A binding site made of short helices and loops, with exposed backbone, polar side chains and a few hydrophobic patches, poses a problem of desolvation: a binder must repay each polar group it strips of water while also fitting the surface closely. Here that site belongs to the PTS sugar transporter subunit IIB from Vagococcus, and the binder is a 91-residue helical miniprotein.

Target sequence: MYRIMLACAGGMSTSLLATSMRKAGDEMGIEMTVAAMPVGNVAAVREDIDILLIGPQVRYQIEQVKKIYQELPVTVQVIDSLDYGRMLGEKVLKQALETYKLERGRD

Starting binder sequence: SPSSLSKEEVKERIRKLIEEKVKNMSPEEKEELIKRDRRLRGIFNPPSPEEVEKELEEVLKHKKKDMWEVFESYIDAGESEEFIERNLKAN

Predicted starting complex, target first:
Amino acid sequence: MYRIMLACAGGMSTSLLATSMRKAGDEMGIEMTVAAMPVGNVAAVREDIDILLIGPQVRYQIEQVKKIYQELPVTVQVIDSLDYGRMLGEKVLKQALETYKLERGRD
Amino acid sequence: SPSSLSKEEVKERIRKLIEEKVKNMSPEEKEELIKRDRRLRGIFNPPSPEEVEKELEEVLKHKKKDMWEVFESYIDAGESEEFIERNLKAN
């Protein structure tokens, strides 16, 4: 079960990407959830997520977000700009899970 | 309609559009950017007017840099004008 949160500037692009990711996860047989919120809302610390994906248009805030989550088992990542713009939900999902597994325990 | 532009010509056009979009941001949009940045930095005390001006300048600089890096990657990847405009309007 992977709990994924998209934190972007907001808007329809984020919702479309979330939908594309959910469809890809269902097709891959992966137990997961995908939700979206404005990036400012991550300041209210979330212990109910495993993966926090930051939109490329707000990349400059990644270090502030990583600091907020530094003591939690949450993997903070930036979404690739081409994958975001192209709404490549499967690619975003695969990269997010690969990064999470590398950081959180192959072991 | 214009002939096919070089990547450098497209980059110059998009850089100018990003500058204009940021320059034309409403006071409400600018205030929301500052509030968002302050929440993420854990800053809750109201800033002085001089701090607001400097803070706004830094946040807008970062916004323009992030926008440029995203759109430069689209241009380098050969994305269509329609794709670029759709994403510029969305952000």

All structures and outcomes described here are computed predictions, not experimental measurements. Each variant is built on the baseline, the best design so far, and compared with it. Substitutions are always in the binder, and residues belong to the binder unless assigned to the target.

The predicted interaction between the target and the p.Lys63Tyr variant benefits. The starting design has no reliable placement on the target, whereas Tyr63, in helix 3, now grazes target Tyr60. An aromatic ring may suit this surface better than a flexible cation, although so light a contact explains little. This variant becomes the baseline.

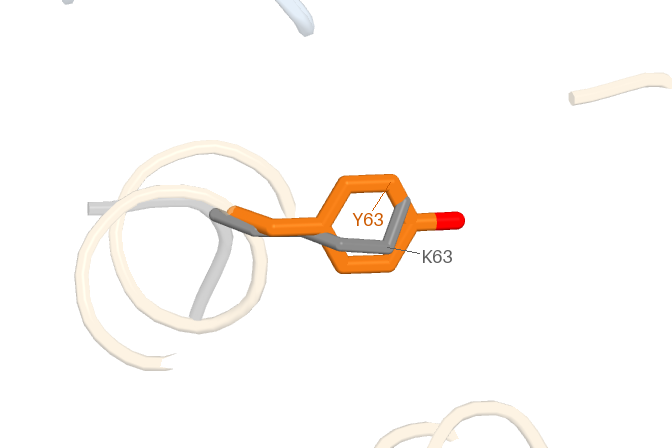
Close-up of p.Lys63Tyr, with the old side chain gray and the new one orange; target residues, blue in close-ups, are too distant to be drawn here. Here and below, any dashes link polar atoms that lie close in one sampled model; the text follows the consensus of the predictions, so the two can differ.

Relative to the baseline, p.Arg39Gln/p.Asp66Gln/p.Tyr74Phe is predicted to strongly disfavor complex formation. All three original residues hydrogen-bond to backbone: Arg39 to target Gly40, Asp66 to target Arg59 and Tyr60, and Tyr74 to target Ser81 and Gly85. Removing two charges and a hydroxyl leaves no dependable pose, but the blame cannot be apportioned.

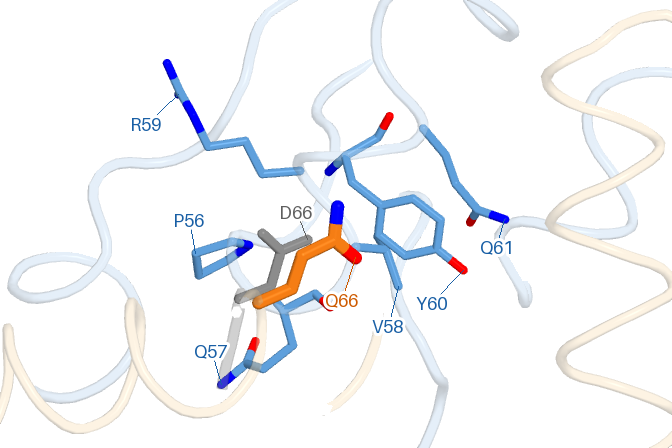
p.Asp66Gln, overlaid on the earlier pose, beside target Gln57, Arg59 and Tyr60.

Set against the baseline, the p.Glu79Met variant shows far inferior predicted binding. Glu79, in the loop between helices 3 and 4, forms a salt bridge with target Arg86. Methionine has similar reach but no charge, and the binder's placement becomes uncertain, suggesting that the ion pair helps position it.

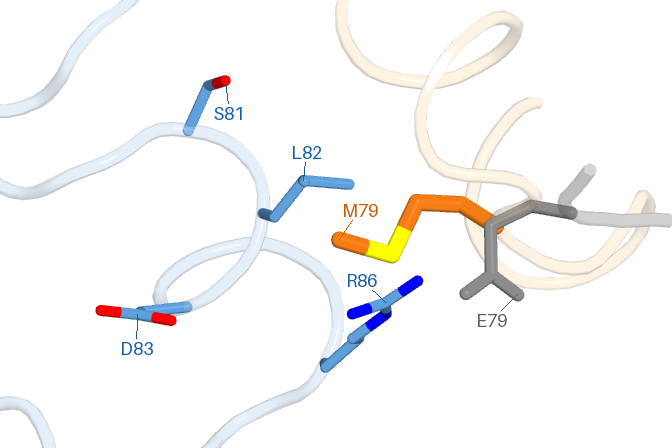
p.Glu79Met, overlaid on the earlier pose, near target Leu82 and Arg86.

For p.His62Thr/p.Ala77Leu/p.Asn87Leu, the prediction is a large regression from the baseline. In helix 3, His62 rests against target Tyr60 and Ala77 against target Leu82, while Asn87 in helix 4 skims target Ser13 and Gly85. No clear binding mode survives. Losing the histidine ring, crowding the alanine site or removing a polar amide could each contribute.

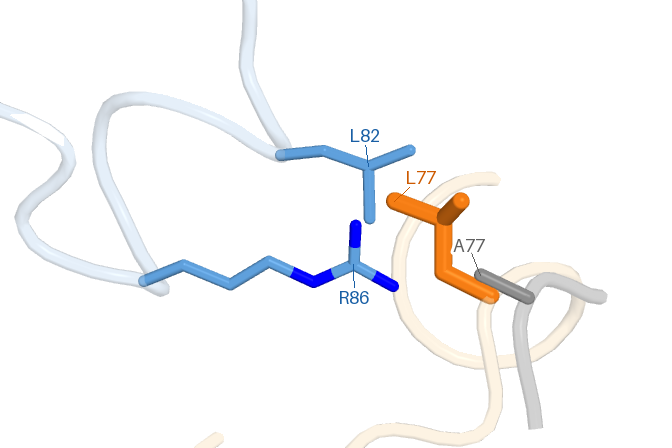
p.Ala77Leu, overlaid on the earlier pose, facing target Leu82 and Arg86.

Swapped into the baseline, p.Glu79Gly/p.Asn87Asp severely impairs modelled binding. Glycine cannot pair with target Arg86, and Asp87 puts a charge where a neutral amide lightly met target Ser13 and Gly85. The resulting uncertain pose fits a need for the salt bridge, though either substitution may do harm.

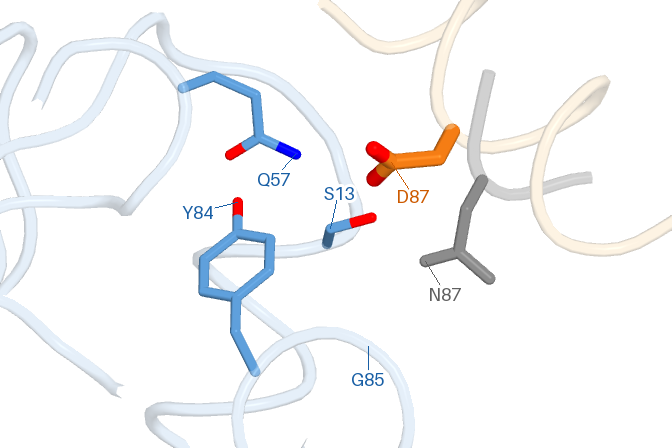
p.Asn87Asp, overlaid on the earlier pose, near target Ser13 and Gly85.

The predicted interaction with the target suffers greatly in the p.Arg39Glu/p.Leu40Phe/p.His62Phe variant. In helix 2, glutamate cannot donate the hydrogen bond that Arg39 makes to the backbone of target Gly40. Phenylalanine may also be too bulky where Leu40 nestles among target Val39, Gln61 and Gln64, or unsuitable where His62 meets target Tyr60. Without a trustworthy pose, these remain guesses.

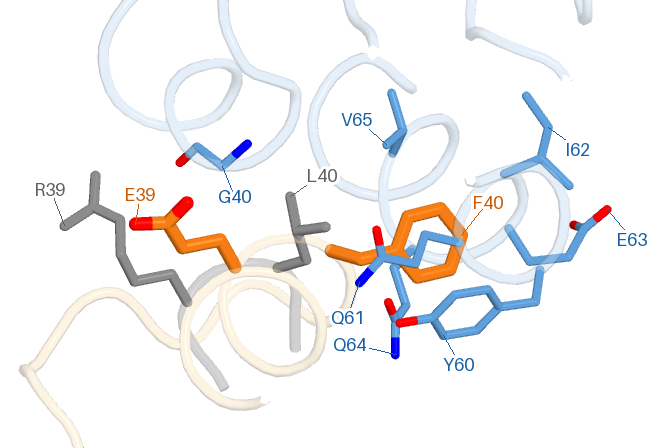
p.Arg39Glu/p.Leu40Phe, overlaid on the earlier pose, near target Gly40, Gln61 and Gln64.

Compared with the baseline, p.Glu79Ala/p.Phe83Ile is expected to disfavor complex formation sharply. Alanine removes the charge facing target Arg86, and isoleucine replaces the helix 4 ring lying against target Gly85 and Arg86. Both of these partners of the arginine change together, which may be why the binder finds no settled position.

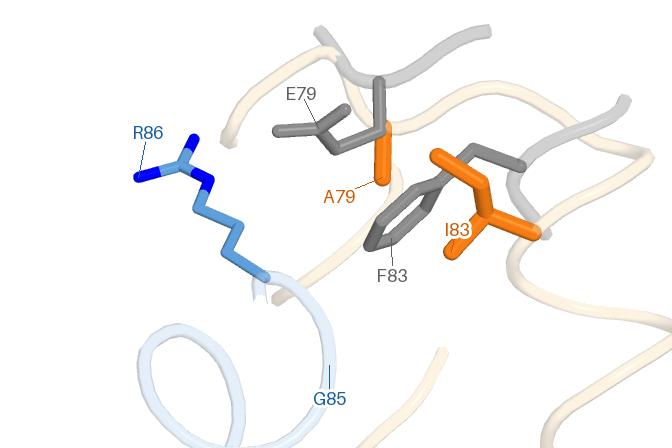
p.Glu79Ala/p.Phe83Ile, overlaid on the earlier pose, beside target Gly85 and Arg86.

The p.Glu79Phe/p.Asn87Glu variant is set against the baseline, and its computed binding is inferior. The carboxylate that pairs with target Arg86 is gone again, and a new one at position 87, formerly near target Ser13 and Gly85, does not restore a reliable pose. The contacts do not explain why this loss is milder.

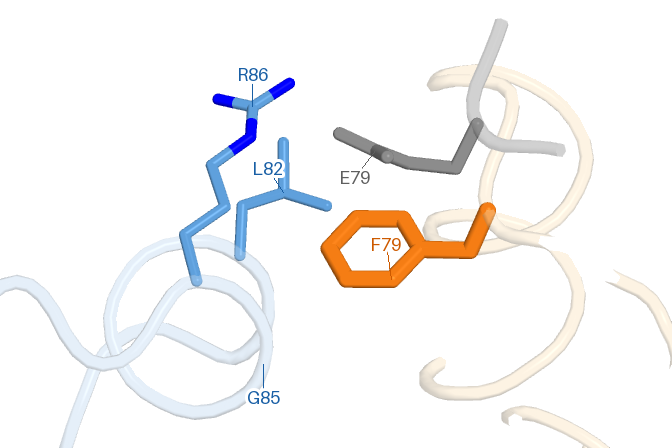
p.Glu79Phe with target Leu82, Gly85 and Arg86.

For p.Val59Leu/p.Ser73Arg/p.Asn91Glu, the prediction is an improvement on the baseline. In helix 3, Ser73 hydrogen-bonds to target Ser81; the longer Arg73 instead forms a salt bridge with target Asp80 and lies against target Leu82. At the C-terminus, Glu91 keeps asparagine's contact with target Gln57 and adds a hydrogen bond, although Met67 loses its packing there. Leu59, like valine, only brushes target Tyr60. The new polar pairings plausibly drive the gain, and all three substitutions are carried forward.

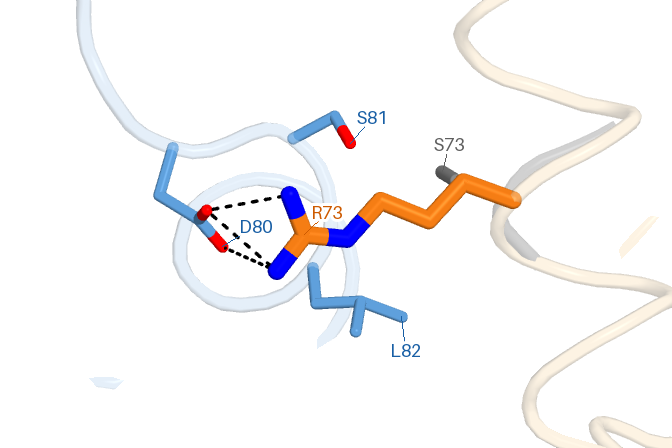
p.Ser73Arg with target Asp80, Ser81 and Leu82.

Introduced into this new baseline, p.Arg41Lys/p.Tyr74Ala impairs predicted binding. Arg41 in helix 2 leans on target Gln64, and lysine preserves its charge. Alanine is more drastic, deleting the ring that covers target Ser81 and Leu82 along with the hydroxyl bonded to that serine's backbone. It seems the likelier reason that the pose becomes doubtful.

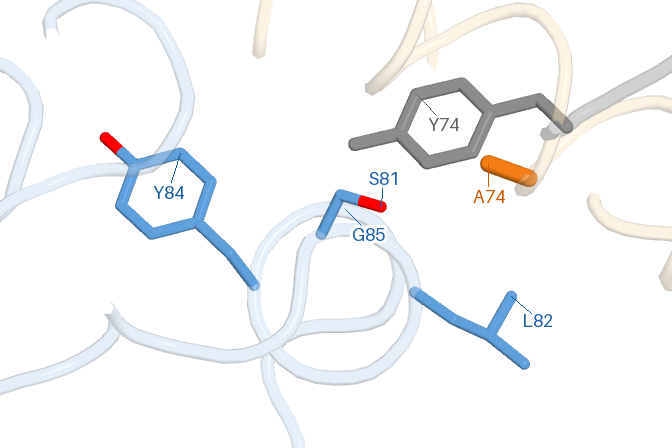
p.Tyr74Ala with target Ser81, Leu82 and Gly85.

The modelled interaction between the target and the p.Tyr74Phe/p.Phe83Val variant suffers badly. Phe74 retains a ring but cannot hydrogen-bond to the backbone of target Ser81, while Val83 offers less surface to target Gly85 and Arg86. Either loss could account for the absence of a convincing complex.

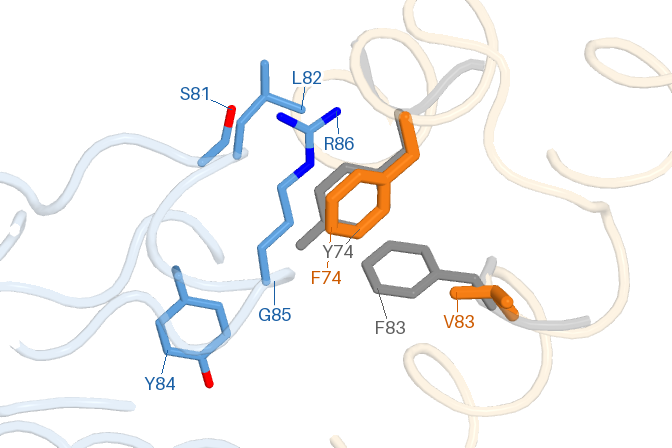
p.Tyr74Phe/p.Phe83Val with target Ser81, Leu82, Gly85 and Arg86.

Relative to the baseline, p.Leu40Phe/p.Glu91Asp is predicted to disfavor complex formation heavily. Leu40 now sits against target Val39, Gly40 and Gln61, where a rigid ring may fit poorly. Aspartate, one methylene shorter than Glu91, may fall short of target Gln57. The variant cannot be placed reliably enough to check either idea.

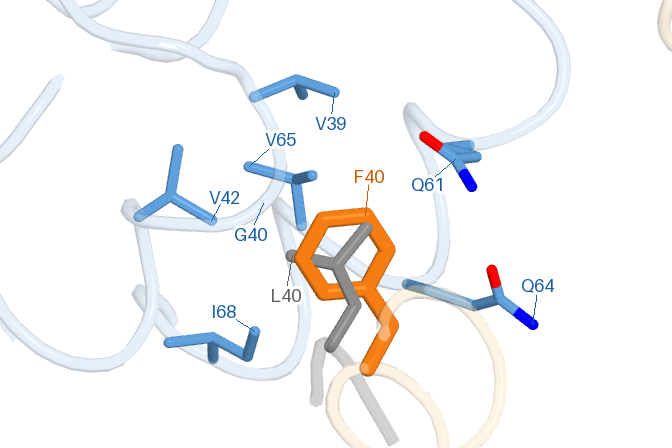
p.Leu40Phe among target Val39, Gly40, Gln61 and Ile68.

Set beside the baseline, p.Asp66Leu/p.Val70Leu is far inferior in computed binding. The Asp66 carboxylate, in helix 3, accepts hydrogen bonds from the backbone of target Arg59 and Tyr60, which leucine cannot do. Enlarging Val70 may also crowd target Pro56 and Ser81. No definite pose emerges, so the added hydrocarbon appears not to compensate for the lost polar pairing.

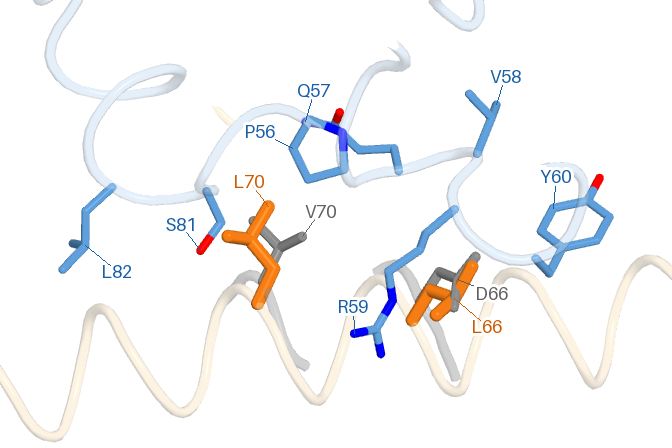
p.Asp66Leu/p.Val70Leu, overlaid on the earlier pose, near target Pro56, Arg59, Tyr60 and Ser81.

With p.Glu79Thr, the prediction is a steep regression from the baseline. Threonine is polar but short and neutral, so it cannot reproduce the salt bridge to target Arg86, and the binding mode becomes unclear. This single substitution suggests that polarity alone is insufficient here.

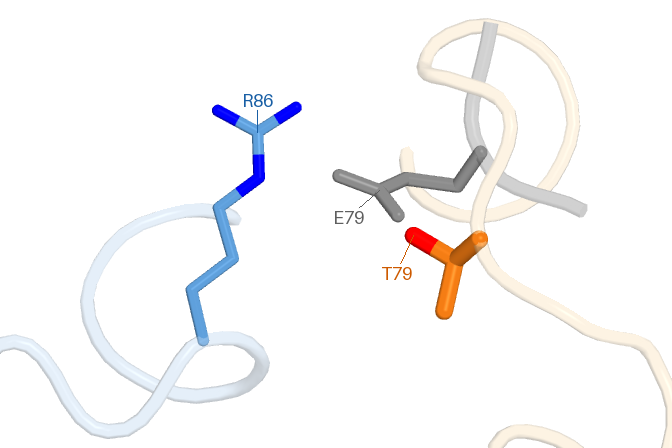
p.Glu79Thr opposite target Arg86.

Swapped into the baseline, p.Val70Ala/p.Arg73Ser weakens predicted binding. Whereas Val70 fits against target Pro56 and Ser81, Ala70 scarcely reaches target Gln57 and Ser81. Ser73 recovers its hydrogen bond to target Ser81 but gives up arginine's contacts with target Asp80 and Leu82. Elsewhere, Asp37 gains a hydrogen bond to target Gln64 and Leu40 leaves target Gly40. The hydrogen bonds apparently fail to repay the lost packing and ion pair.

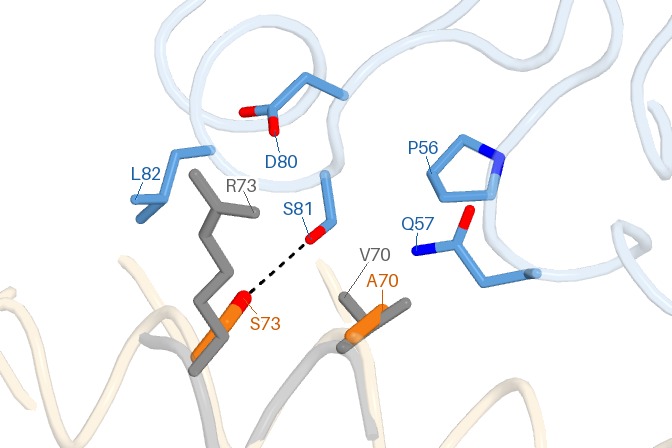
p.Val70Ala/p.Arg73Ser with target Pro56, Asp80, Ser81 and Leu82.

The predicted interaction with the target suffers severely in the p.Asp37Gly/p.Val70Gly variant. Asp37 only grazes target Gln61, but Val70 fills space beside target Pro56 and Ser81. Glycine removes both side chains and tends to destabilize helices, so the ill-defined pose could reflect poorer packing, a looser fold or both.

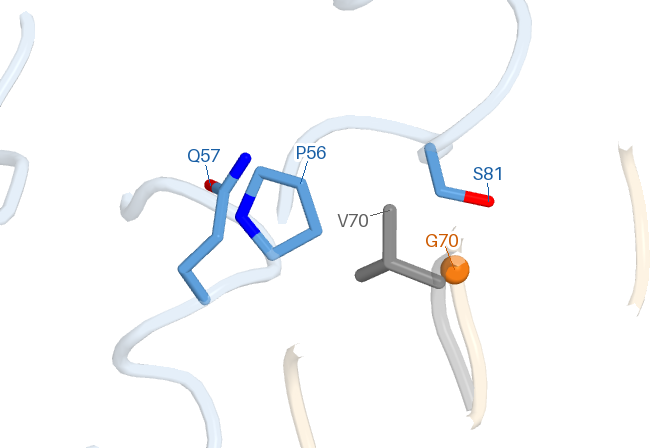
p.Val70Gly, overlaid on the earlier pose, near target Pro56, Gln57 and Ser81.

Compared with the baseline, p.Tyr74Gln is expected to strongly disfavor complex formation. Glutamine can form hydrogen bonds, but lacks the broad ring that lies on target Ser81 and Leu82 and presents a hydroxyl to the target backbone. This substitution alone unsettles the pose, suggesting that tyrosine's shape matters.

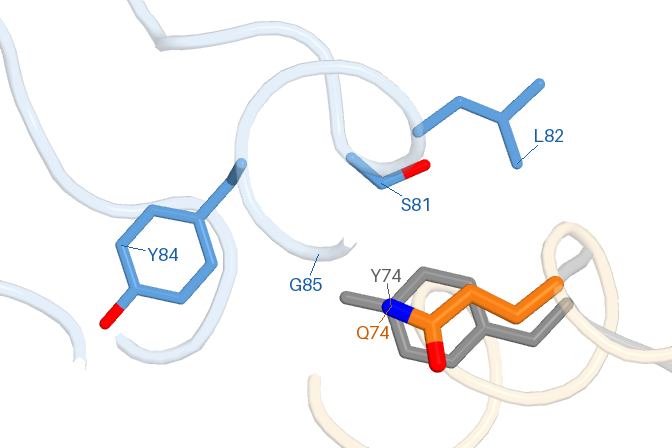
p.Tyr74Gln with target Ser81, Leu82 and Gly85.

The p.Lys7Ile/p.Arg41Lys variant is set against the baseline, and its predicted binding is far superior. Position 7, in helix 1, has no persistent target contact before or after, and Lys41 meets target Gln64 just as arginine does. The differences lie elsewhere: Arg36 trades packing on target Val39 for a hydrogen bond to target Asn41, Asp37 hydrogen-bonds to target Gln61, and Tyr63 settles against target Gln57, while Leu40 loses contact with target Val39 and Gln61. Helix 2 may be seated differently, but the substituted residues' own contacts do not explain the gain. Both substitutions enter the baseline.

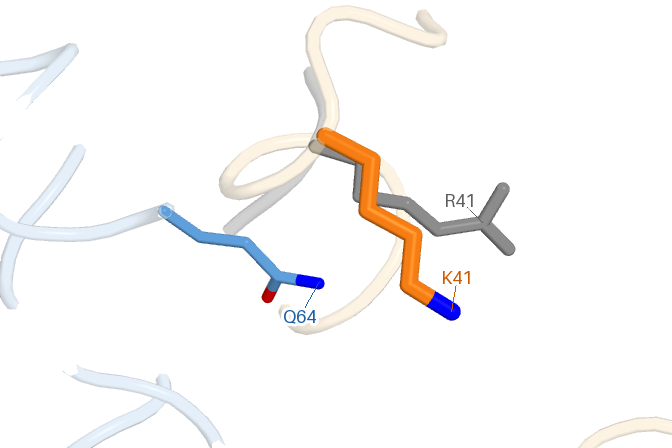
p.Arg41Lys beside target Gln64.

For p.Glu19Lys/p.Glu91Gln, the prediction is an improvement on the baseline. Position 19, in helix 1, makes no lasting target contact with either side chain. Gln91 gives up glutamate's hydrogen bond to target Gln57 and only brushes target Gly11, Ser13, Gln57 and Tyr84. Meanwhile, Asn87 gains a hydrogen bond to the backbone of target Gly85, and the Ala90 backbone bonds to target Ser13. Neutralizing the terminal side chain may let helix 4 settle better, though an effect of Lys19 cannot be excluded. Both substitutions are kept.

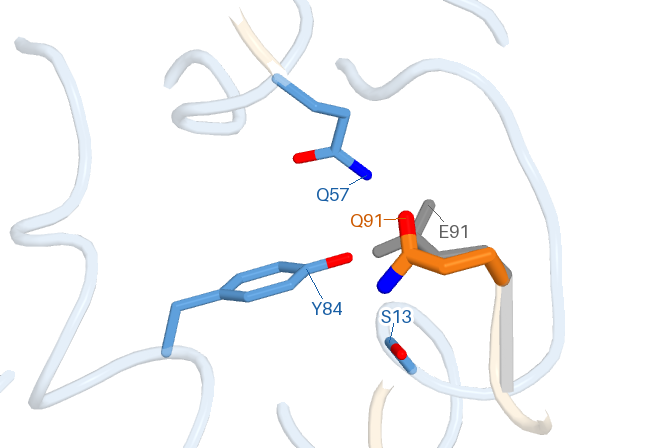
p.Glu91Gln with target Ser13, Gln57 and Tyr84.

This variant is the best design overall, with a confidently modelled interface and far better predicted binding than the start. It differs from the start by p.Lys7Ile/p.Glu19Lys/p.Arg41Lys/p.Val59Leu/p.Lys63Tyr/p.Ser73Arg/p.Asn91Gln.

Final binder sequence: SPSSLSIEEVKERIRKLIKEKVKNMSPEEKEELIKRDRRLKGIFNPPSPEEVEKELEELLKHYKKDMWEVFERYIDAGESEEFIERNLKAQ

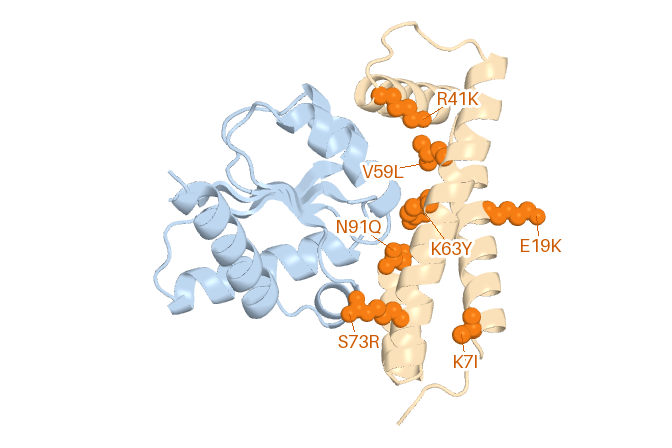
The final complex, with the target pale blue, the binder pale orange and side chains that differ from the start as orange spheres.

The predictions favor a binder that combines specific polar pairing with closely fitted packing. The clearest evidence, from single substitutions, supports glutamate at position 79, opposite target Arg86; tyrosine at 74, covering target Leu82 and bonding to the backbone of target Ser81 and Gly85; and tyrosine over lysine at 63, which finally rests against target Ala9 and Gln57.

Combined substitutions point, less directly, to a short carboxylate at 66 for the backbone of target Arg59 and Tyr60, a valine-sized group at 70 against target Pro56, arginine at 73 for target Asp80, and an aromatic ring at 83 over target Gly85 and Arg86. Around this core, the favored design uses Arg36 and Asp37 for hydrogen bonds, Leu40 to pack against target Gln61 and Ile68, and Asn87 and the Ala90 backbone to attach helix 4. Ile7 with Lys41, and Lys19 with Gln91, are supported only as pairs.

The changes to avoid, according to the predictions, are neutralizing position 79 and stripping position 74 of its ring or hydroxyl. Variants that replace Asp66, resize Val70, shrink Phe83 or enlarge Leu40 also fare worse, although each of those changes is seen only alongside others.